# Maturing an antibody Fv against a PepSY domain

The target is a PepSY domain-containing protein from Pseudomonadota, and the binder is an antibody Fv.

Target sequence: MNKQLFRIALPLLLALSAGAASAHGDVKCTTKPKSEWKPHEELAQKLTKEGWQIRRMEATNSCYEVYAKDPKGKRVEAFFDPVTFARVEE

Starting binder, heavy and light chains: VH: EVQLVESGGGLVQPGGSLRLSCAASGFSISSYNMHWVRQAPGKGLEWVAEFEPLDGNTYYADSVKGRFTISADTSKNTAYLQMNSLRAEDTAVYYCARDRDYTEGILLDSTMGYWGQGTLVTVSS VL: DIQMTQSPSSLSASVGDRVTITCRASQSIKDFLAWYQQKPGKAPKLLIYSASNLQSGVPSRFSGSRSGTDFTLTISSLQPEDFATYYCQQYYGDTITFGQGTKVEIK

The predicted pose of the binder on its target:
């Protein structure tokens, strides 16, 4: 369940929050605490096996955010649930 | 302490082959993307190849695609660049490089935080 | 490929000067831009990542900024050890590309 609680105040997000942060702040992925998140390396491995080329990965309040070229060759900023690794649409 | 030490450079004739090595210490090469970057004498930097260790995916600059192969041997903690069909324009110092350290907010960011000293490859008849 | 046009190709400056170097990307690369310093006979050293983030151990006189596709490296007060060649690098595209470099020389 994606809830309004996705704004868990996690200070791990670097100050990359200029204009892009306001759009990204609306995406909700998990309500679980970070201690229950799966390692980001596992998500990276899953995506590279699927043909993604990752240039950056960030932790948001509730998501892993991935800046990559997807398997279709399109540049995307994609959000993933850090517990299930399901892609979450914006 | 992260260190990268290149070796295997030397003089080779056009059409020849050479294998470069990048011995890594202070980290596991299974954990970070590795790059080769070259610099011709008196010229700027040119990215050559990238190895992604999680799946073994590789990427190449167009100028070397089909001739160069990047690889890694995790048991030796060493990355390699196999260079075939060498041309005079391949003459350069070749650096290996590793992505910068991860941080809590940016978990991966493809910039080159650690570099070796470089090894010279000269392709001349 | 994404082209990085770096300017100027060289400049002369005195210790204490404010130095500004620019890179222009041929298309949007967001903030996927790094700056490197290279001294003669040495490997490059990462200064700035993500356009404006200072790499650990880099003096605070170095800063980076972005305006659209224009990127700037600034050295607020040039020191003797800053005479070097500087490169920008984009890492947004399918391949990685560098600018052609800016040599900073003593005046």
């Amino acid at each position: 369940m994606n809830k309004q609680l996705f704004r868990i105040a996690l200070p791990l997000l670097l100050a990359l929050s200029a204009g892009a942060a306001s759009a990204h702040g609306d995406v909700k992925c998990t309500t679980k605490p970070k201690s229950e998140w799966k390692p980001h390396e596992e998500l990276a491995q899953k995506l590279t096996k699927e043909g993604w080329q990752i240039r950056r990965m960030e932790a948001t309040n509730s998501c892993y955010e991935v800046y990559a070229k997807d398997p279709k060759g399109k540049r995307v900023e994609a959000f993933f649930d850090p517990v299930t690794f399901a892609r979450v649409e914006e | 302490e992260v260190q990268l030490v290149e070796s295997g450079g030397g003089l080779v004739q056009p059409g020849g082959s050479l294998r470069l090595s990048c011995a890594a210490s202070g980290f596991s090469i299974s954990s970070y993307n590795m790059h080769w970057v070259r610099q011709a004498p008196g010229k700027g930097l040119e990215w050559v190849a990238e190895f992604e260790p999680l799946d073994g995916n590789t990427y190449y600059a167009d100028s070397v695609k089909g001739r160069f192969t990047i690889s890694a041997d995790t048991s030796k903690n060493t990355a390699y660049l196999q260079m075939n069909s060498l041309r005079a324009e391949d003459t350069a110092v070749y650096y290996c490089a590793r992505d910068r350290d991860y941080t809590e907010g940016i978990l991966l960011d493809s910039t080159m935080g650690y570099w070796g000293q470089g090894t010279l490859v000269t392709v001349s008849s | 490929d994404i082209q990085m046009t770096q300017s100027p190709s060289s400049l002369s400056a005195s210790v204490g000067d404010r130095v500004t170097i620019t890179c222009r990307a041929s298309q949007s690369i967001k903030d996927f831009l790094a700056w490197y310093q290279q001294k003669p006979g040495k490997a490059p050293k990462l200064l700035i990542y993500s356009a404006s983030n200072l790499q650990s151990g880099v003096p605070s006189r170095f800063s980076g900024s972005r305006s659209g596709t224009d990127f700037t490296l600034t050295i607020s007060s040039l020191q003797p050890e800053d005479f070097a060649t500087y490169y920008c690098q984009q890492y947004y595209g399918d391949t990685i590309t560098f600018g052609q470099g800016t040599k900073v020389e003593i005046k």

Every structure and ranking below was computed, not measured, so experiments might tell a different story. Binder residues are labelled heavy or light and numbered sequentially along each chain, not by an antibody scheme; residues without a chain label belong to the target.

The site combines a helix (H40, E41, A44, Q45, T48, K49) with neighbouring strands (Q53 to A59, plus Y64, Y67, K69, R75 and E77). It is rich in positive charge, and the starting model met that with acids: heavy E50 paired with R55, heavy D109 and light D31 with R56, and light D94 with K69 and R75. Light K30 paired with E77. Heavy L107 packed on H40, M57 and Y64, while the backbone of heavy CDR-H3 paired with the strand from R55 to A59. Heavy CDR-H2 faced the helix.

Each mutant below was compared with the current lead, the best design up to that point.

## Heavy D55N / light T95I

Heavy D55, in CDR-H2, hydrogen-bonded through its side chain to T48 and to the backbone of K49, and packed on K49. Light T95, in CDR-L3, made only slight contact with R55. The double mutant ranked level with the starting design, which stayed the current lead. Heavy N55 kept a hydrogen bond to T48 but lost its contacts with K49, and light I95 still only grazed R55. Asparagine is polar but uncharged, which may explain why it held T48 and let the lysine go.

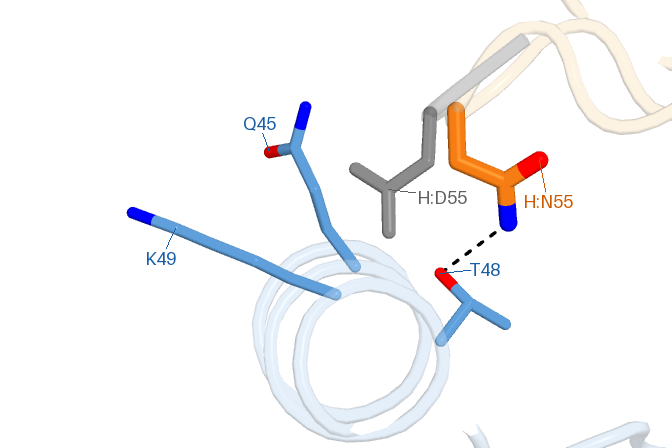
Heavy D55N near target Q45, T48 and K49, with the old side chain in gray, the new one in orange and target residues in blue. Dashes in these pictures mark polar contacts in a single prediction; only those that persist from model to model count as bonds in the text.

## Light I96V

Light I96, also in CDR-L3, sat at the edge of the interface, with marginal contact to R55. Shortening it to valine left the ranking about the same, and the current lead did not change. Light V96 touched R55 just as lightly. A small trim to a greasy side chain probably matters little where there is so little contact to lose.

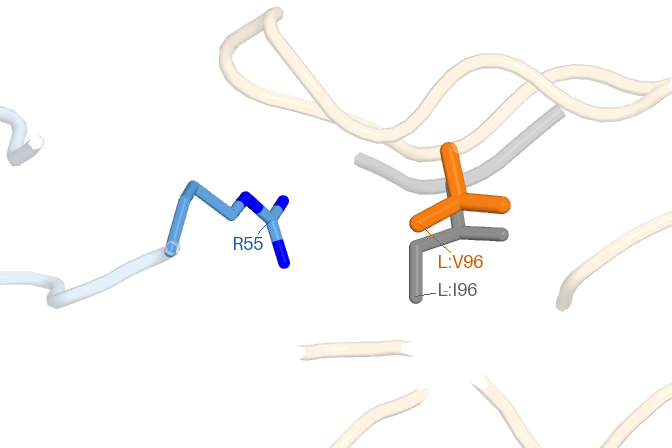
Light I96V beside target R55.

## Heavy D55E / light Y92F

Heavy D55 still had its contacts with T48 and K49. Light Y92, in CDR-L3, hydrogen-bonded to R75 through its backbone and packed on R75 with its ring. This double mutant ranked better and became the current lead. Heavy E55 packed on T48 and K49, without the earlier hydrogen bonds, and light F92 kept both contacts with R75. Glutamate preserves the negative charge near K49 on a longer side chain, a plausible advantage, but the two mutations were not separated here.

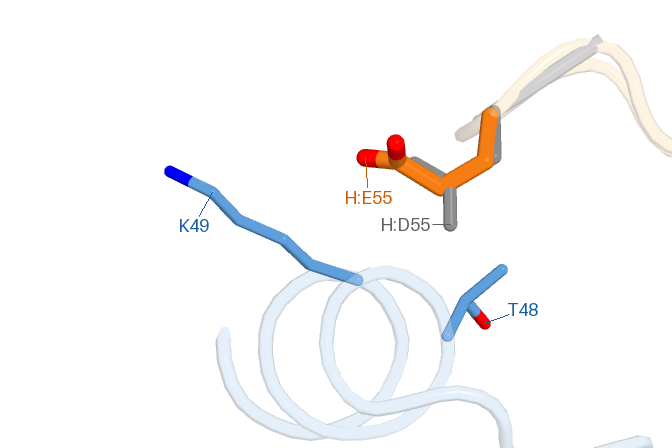
Heavy D55E near target T48 and K49, with the old binder laid onto the new pose.

## Light Y91D

Light Y91, in CDR-L3, used its backbone to hydrogen-bond to R55 and its side chain to hydrogen-bond to R56. With aspartate there, the mutant ranked far worse, so the current lead was kept. Its model was too uncertain for new contacts to be read. An acid beside two arginines looks reasonable on charge alone, so the contacts offer no clear explanation; losing the aromatic ring may have contributed.

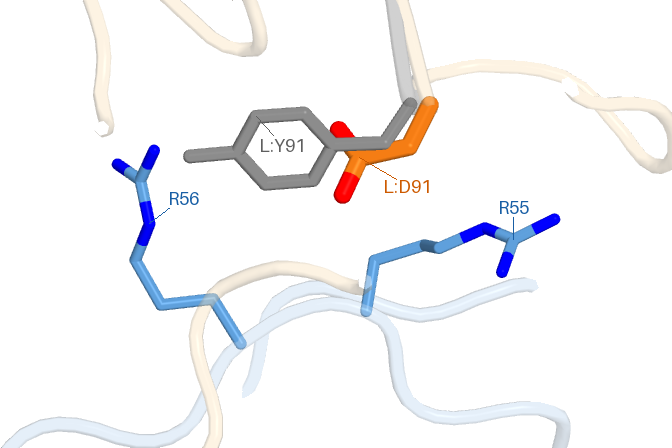
Light Y91D near target R55 and R56, with the mutant laid onto the earlier design's pose.

## Heavy S110N

Heavy S110, in CDR-H3, paired backbone to backbone with R55, hydrogen-bonded through its side chain to the R55 backbone, and packed on R55. The asparagine mutant ranked about equal to the current lead, which therefore stood. Heavy N110 kept the backbone pairing and the packing, and its side chain now hydrogen-bonded to R55 itself. Both residues are small and polar, which probably makes them near-equivalents here.

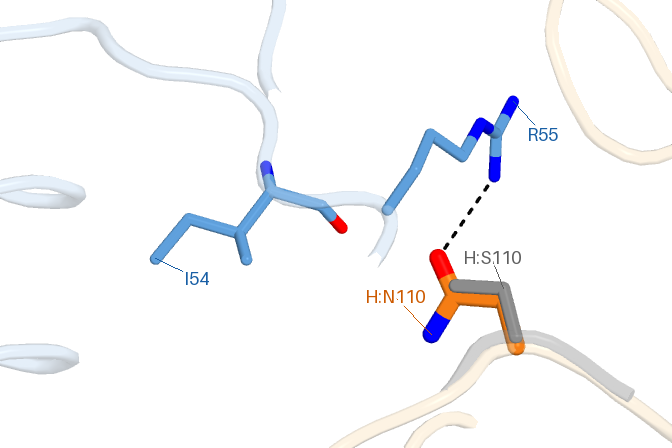
Heavy S110N near target I54 and R55.

## Light F92S

Light F92, carried in the current lead, packed its ring on R75 and hydrogen-bonded to R75 through its backbone. Serine in its place ranked worse, and the current lead stayed. Light S92 had no lasting contact with the target, and the neighbouring light G93 lost its own backbone hydrogen bond to R75. Serine is too small to replace the ring's contact with the arginine, the likeliest reason for the drop.

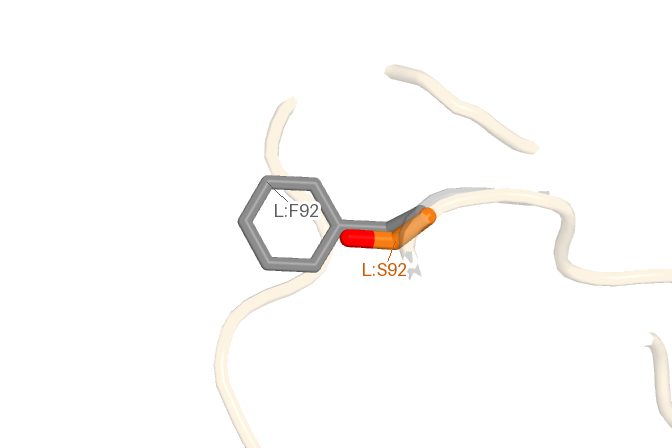
Light F92S, with the old binder laid onto the new pose and no target residue close enough to be drawn.

## Heavy L108V

Heavy L108, in CDR-H3, paired backbone to backbone with M57 and packed its side chain on M57. The valine mutant ranked level, leaving the current lead in place. Heavy V108 kept both contacts. Valine is slightly smaller but equally nonpolar, so it presumably still suited the methionine.

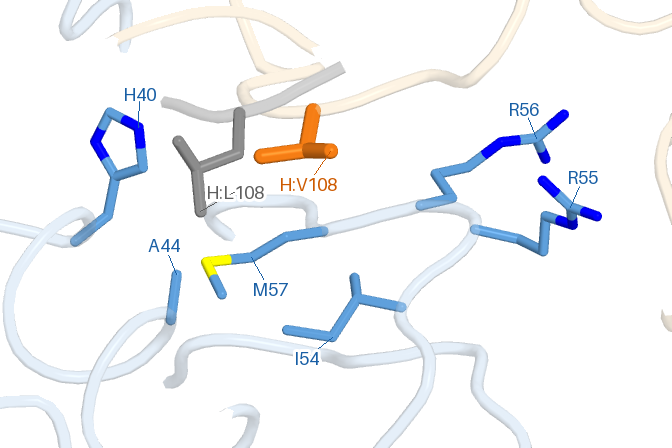
Heavy L108V near target H40, A44, I54, R55, R56 and M57.

## Heavy E55K / light Y91E

Heavy E55 packed on T48 and K49, while light Y91 hydrogen-bonded to R55 and R56. Together, these mutations ranked far worse, and the current lead was retained. Neither new residue was placed confidently, so their contacts cannot be described. Lysine at heavy 55 would put like charges together near K49, a likely penalty, but the share owed to light Y91E is unknown.

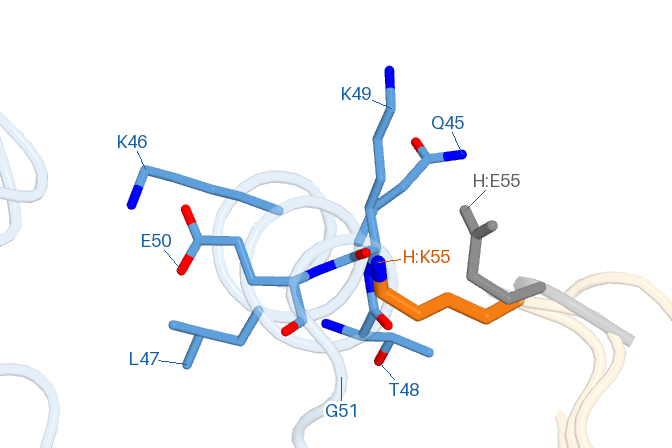
Heavy E55K near target Q45 through G51, with the mutant laid onto the earlier design's pose.

## Light F92G

The same light F92, with its ring on R75 and its backbone hydrogen bond, was next cut back to glycine. The mutant ranked worse, and the current lead held. Light G92 kept the backbone hydrogen bond to R75 but had no side chain to pack there. The whole pose also shifted, and heavy CDR-H2 lost packing on T48 and K49. The backbone bond alone was apparently not enough; the missing ring is the simplest explanation.

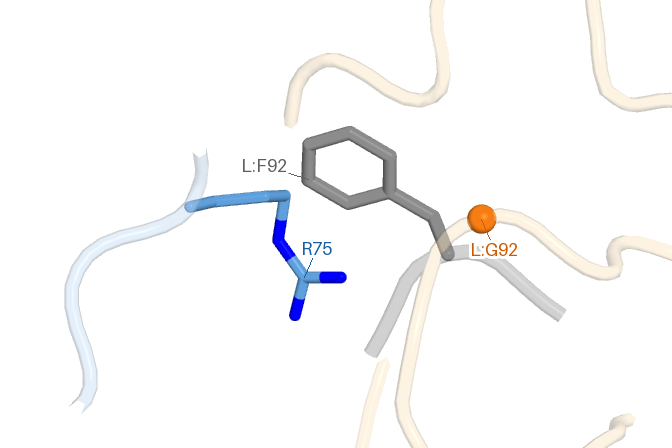
Light F92G beside target R75.

## Heavy L108I / light F92Y

Heavy L108 packed on M57 beside its backbone pairing, and light F92 packed on R75. This pair of mutations, the second restoring the starting tyrosine, ranked about the same, so the current lead remained. Heavy I108 packed on H40, I54 and M57, and light Y92 made the same contacts as phenylalanine. Both changes preserve the general character of the side chain, nonpolar in one case and aromatic in the other, which fits the small effect.

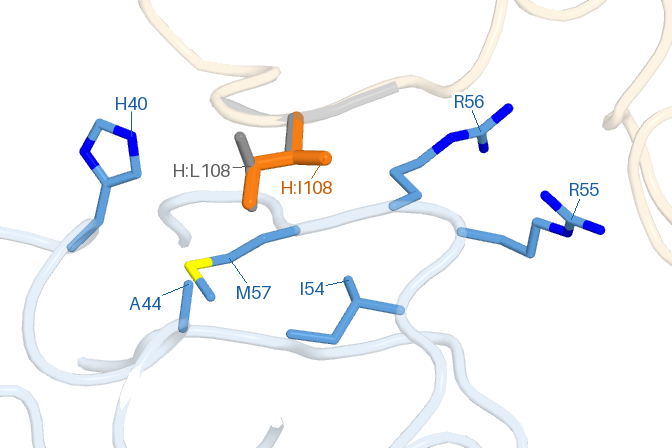
Heavy L108I near target H40, A44, I54, R55, R56 and M57.

## Heavy L54Y / heavy S110N

Heavy L54, in CDR-H2, packed on A44, Q45 and T48 of the helix. Heavy S110 made its backbone and side-chain contacts with R55. The double mutant ranked better and became the current lead. Heavy Y54 packed on the same three helix residues and added a backbone hydrogen bond to Q45; heavy N110 hydrogen-bonded to R55 through its side chain, as it had alone. Since heavy S110N by itself had ranked level, the larger, aromatic tyrosine is the likelier source of the gain, though a joint effect is possible.

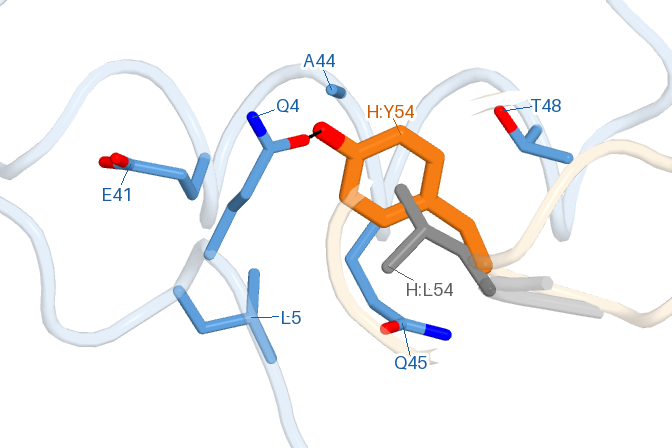
Heavy L54Y near target Q4, L5, E41, A44, Q45 and T48, with the old binder laid onto the new pose.

## Heavy E52F

Heavy E52, in CDR-H2, made only faint contact with T48 and had no salt bridge. Phenylalanine there ranked better, and this mutant became the current lead. Heavy F52 packed on T48 and I54, and heavy Y54 now reached E41. Some hydrogen bonds were lost, including the backbone pairing of heavy N110 with R55. The likely benefit was exchanging an unpaired charge for a nonpolar ring that can cover I54.

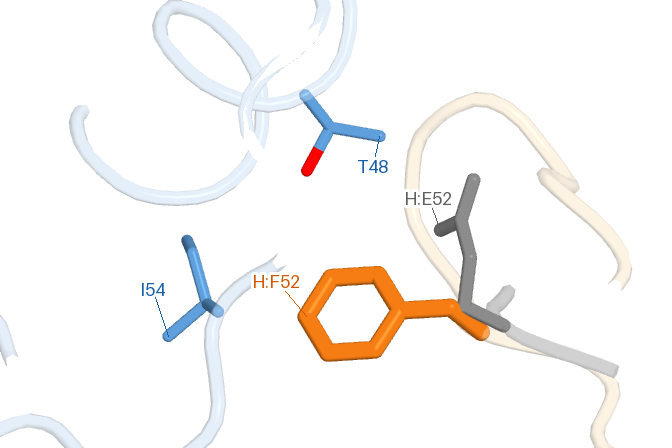
Heavy E52F near target T48 and I54.

## Heavy L108Y / light D94E

Heavy L108 paired with and packed on M57. Light D94, in CDR-L3, formed salt bridges with K69 and R75, packed on K69, and hydrogen-bonded through its backbone to Q53 and R55. The double mutant ranked far worse, and the current lead was kept. Heavy Y108 spread over I54, R55, R56 and M57, while light E94 kept the K69 salt bridge but lost the one to R75. That lost charge pairing may have hurt, but this result cannot divide the blame.

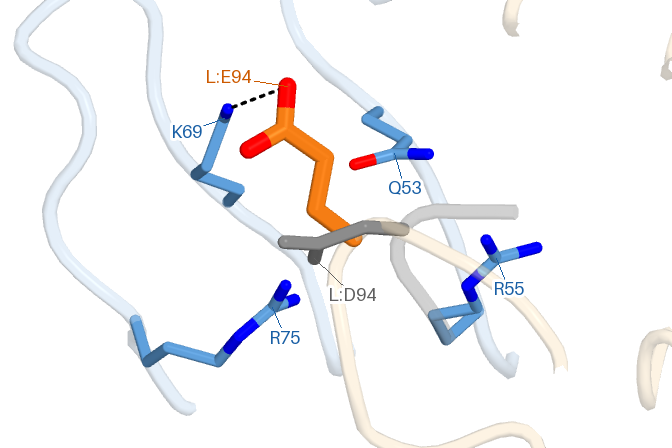
Light D94E near target Q53, R55, K69 and R75.

## Light D94Y

Here light D94, with its two salt bridges, was changed alone. The tyrosine mutant ranked worse, so the current lead stayed. Light Y94 kept the backbone hydrogen bonds and the packing on K69, and its side chain gained a hydrogen bond to the backbone of G73, but both salt bridges vanished and the pose shifted. A neutral side chain cannot balance the charges of K69 and R75, which probably outweighed the new bond.

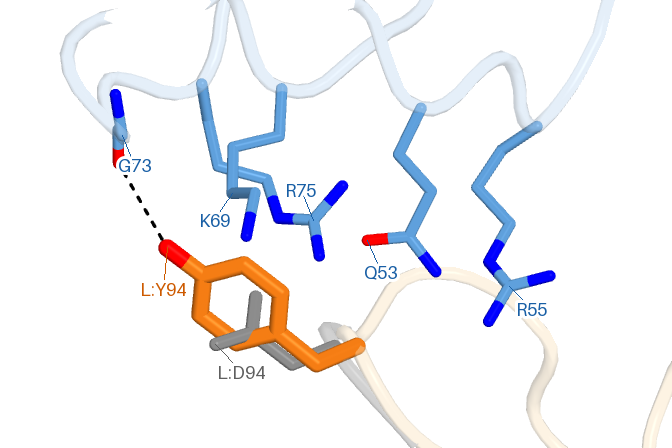
Light D94Y near target Q53, R55, K69, G73 and R75.

## Heavy G105N / light Y91D

Heavy G105, in CDR-H3, paired backbone to backbone with A59, and light Y91 hydrogen-bonded to R55 and R56. The double mutant ranked level with the current lead, which did not change. Heavy N105 kept its backbone pairing, as might be expected of a contact that does not use the side chain. Light D91 only brushed R55 and R56, and the salt bridge between heavy D109 and R56 was lost. These losses do not explain the level ranking.

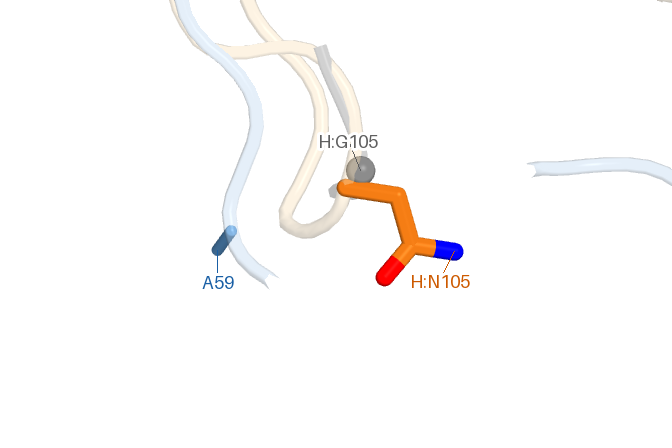
Heavy G105N beside target A59.

## Heavy L108Y

Heavy L108, still paired with and packed on M57, was replaced on its own. The mutant ranked worse, and the current lead held. Heavy Y108 kept the backbone pairing and packed on H40, A44, R56 and M57, so it touched more of the target without ranking better. The contacts do not account for this; the bulk of the ring may carry a cost they do not show.

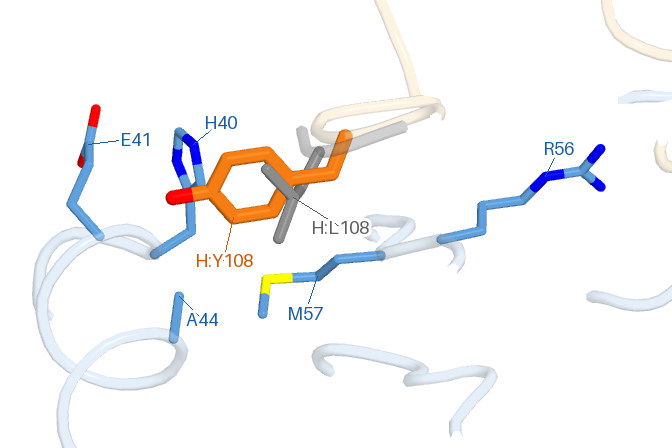
Heavy L108Y near target H40, E41, A44, R56 and M57, with the old binder laid onto the new pose.

## Light Y91D, in the current lead

Light Y91 again hydrogen-bonded to R55 and R56, now beside the newer heavy-chain residues. This time aspartate ranked about the same, and the current lead was unchanged. Light D91 barely met R55, and the heavy D109 salt bridge with R56 was again missing. The mutation had ranked far worse in an earlier lead, so its effect depended on the surrounding design; the contacts do not show why.

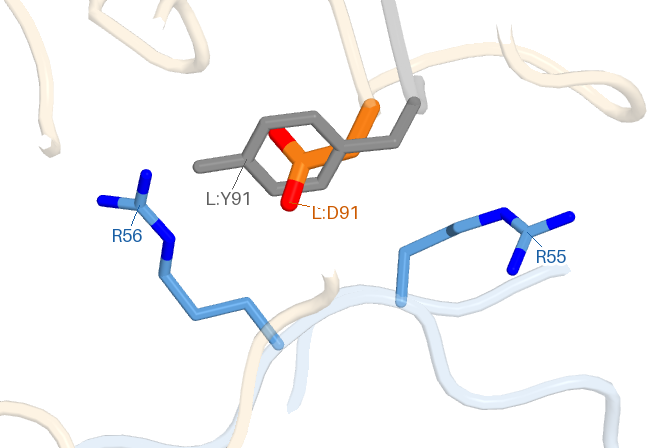
Light Y91D near target R55 and R56.

## The final design

The overall best was the heavy E52F mutant, which also carried heavy L54Y, D55E and S110N and light Y92F. It ranked far better than the starting design, with a confidently predicted interface.

Final binder, heavy and light chains: VH: EVQLVESGGGLVQPGGSLRLSCAASGFSISSYNMHWVRQAPGKGLEWVAEFFPYEGNTYYADSVKGRFTISADTSKNTAYLQMNSLRAEDTAVYYCARDRDYTEGILLDNTMGYWGQGTLVTVSS VL: DIQMTQSPSSLSASVGDRVTITCRASQSIKDFLAWYQQKPGKAPKLLIYSASNLQSGVPSRFSGSRSGTDFTLTISSLQPEDFATYYCQQYFGDTITFGQGTKVEIK

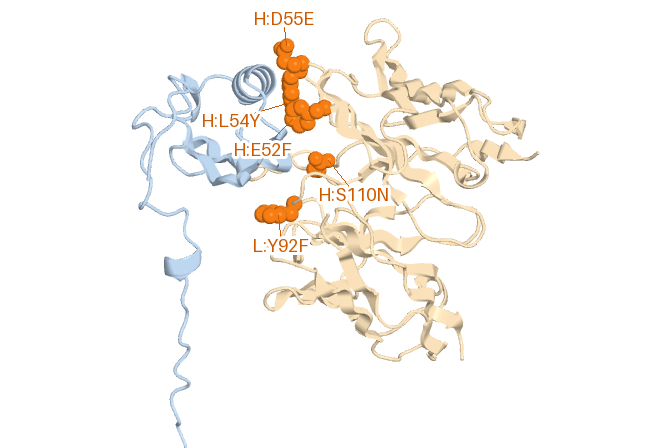
The whole final complex, with the target in pale blue, the binder in pale orange and side chains that differ from the start as orange spheres.

## What this target wants from a binder

The predictions favor a heavy CDR-H2 that covers the helix and nearby I54. Phenylalanine at heavy 52 has the clearest support, having been tested alone. An aromatic at heavy 54 also looks favorable, though it arrived with heavy S110N. At heavy 55, glutamate near K49 is the best-supported choice, again from a paired change; lysine is best avoided, although its one test also altered light 91.

In CDR-H3, heavy 108 suits a mid-sized nonpolar side chain beside M57: valine ranked level, as did isoleucine in a pair, while tyrosine ranked worse. Heavy 110 accepts serine or asparagine.

On the light chain, position 92 needs an aromatic ring against R75. Phenylalanine and tyrosine both appear suitable, while serine and glycine ranked worse. Position 94 should keep its aspartate to balance K69 and R75; tyrosine ranked worse, and glutamate is doubtful, since adding it to heavy L108Y went with a larger drop than heavy L108Y alone. Tyrosine at light 91 is the cautious choice, because aspartate's effect varied with the design around it.

The acids at heavy 50, heavy 109 and light 31 face R55 and R56 and were never varied. Their modelled salt bridges argue for keeping them, but that is a reading of contacts, not a tested result.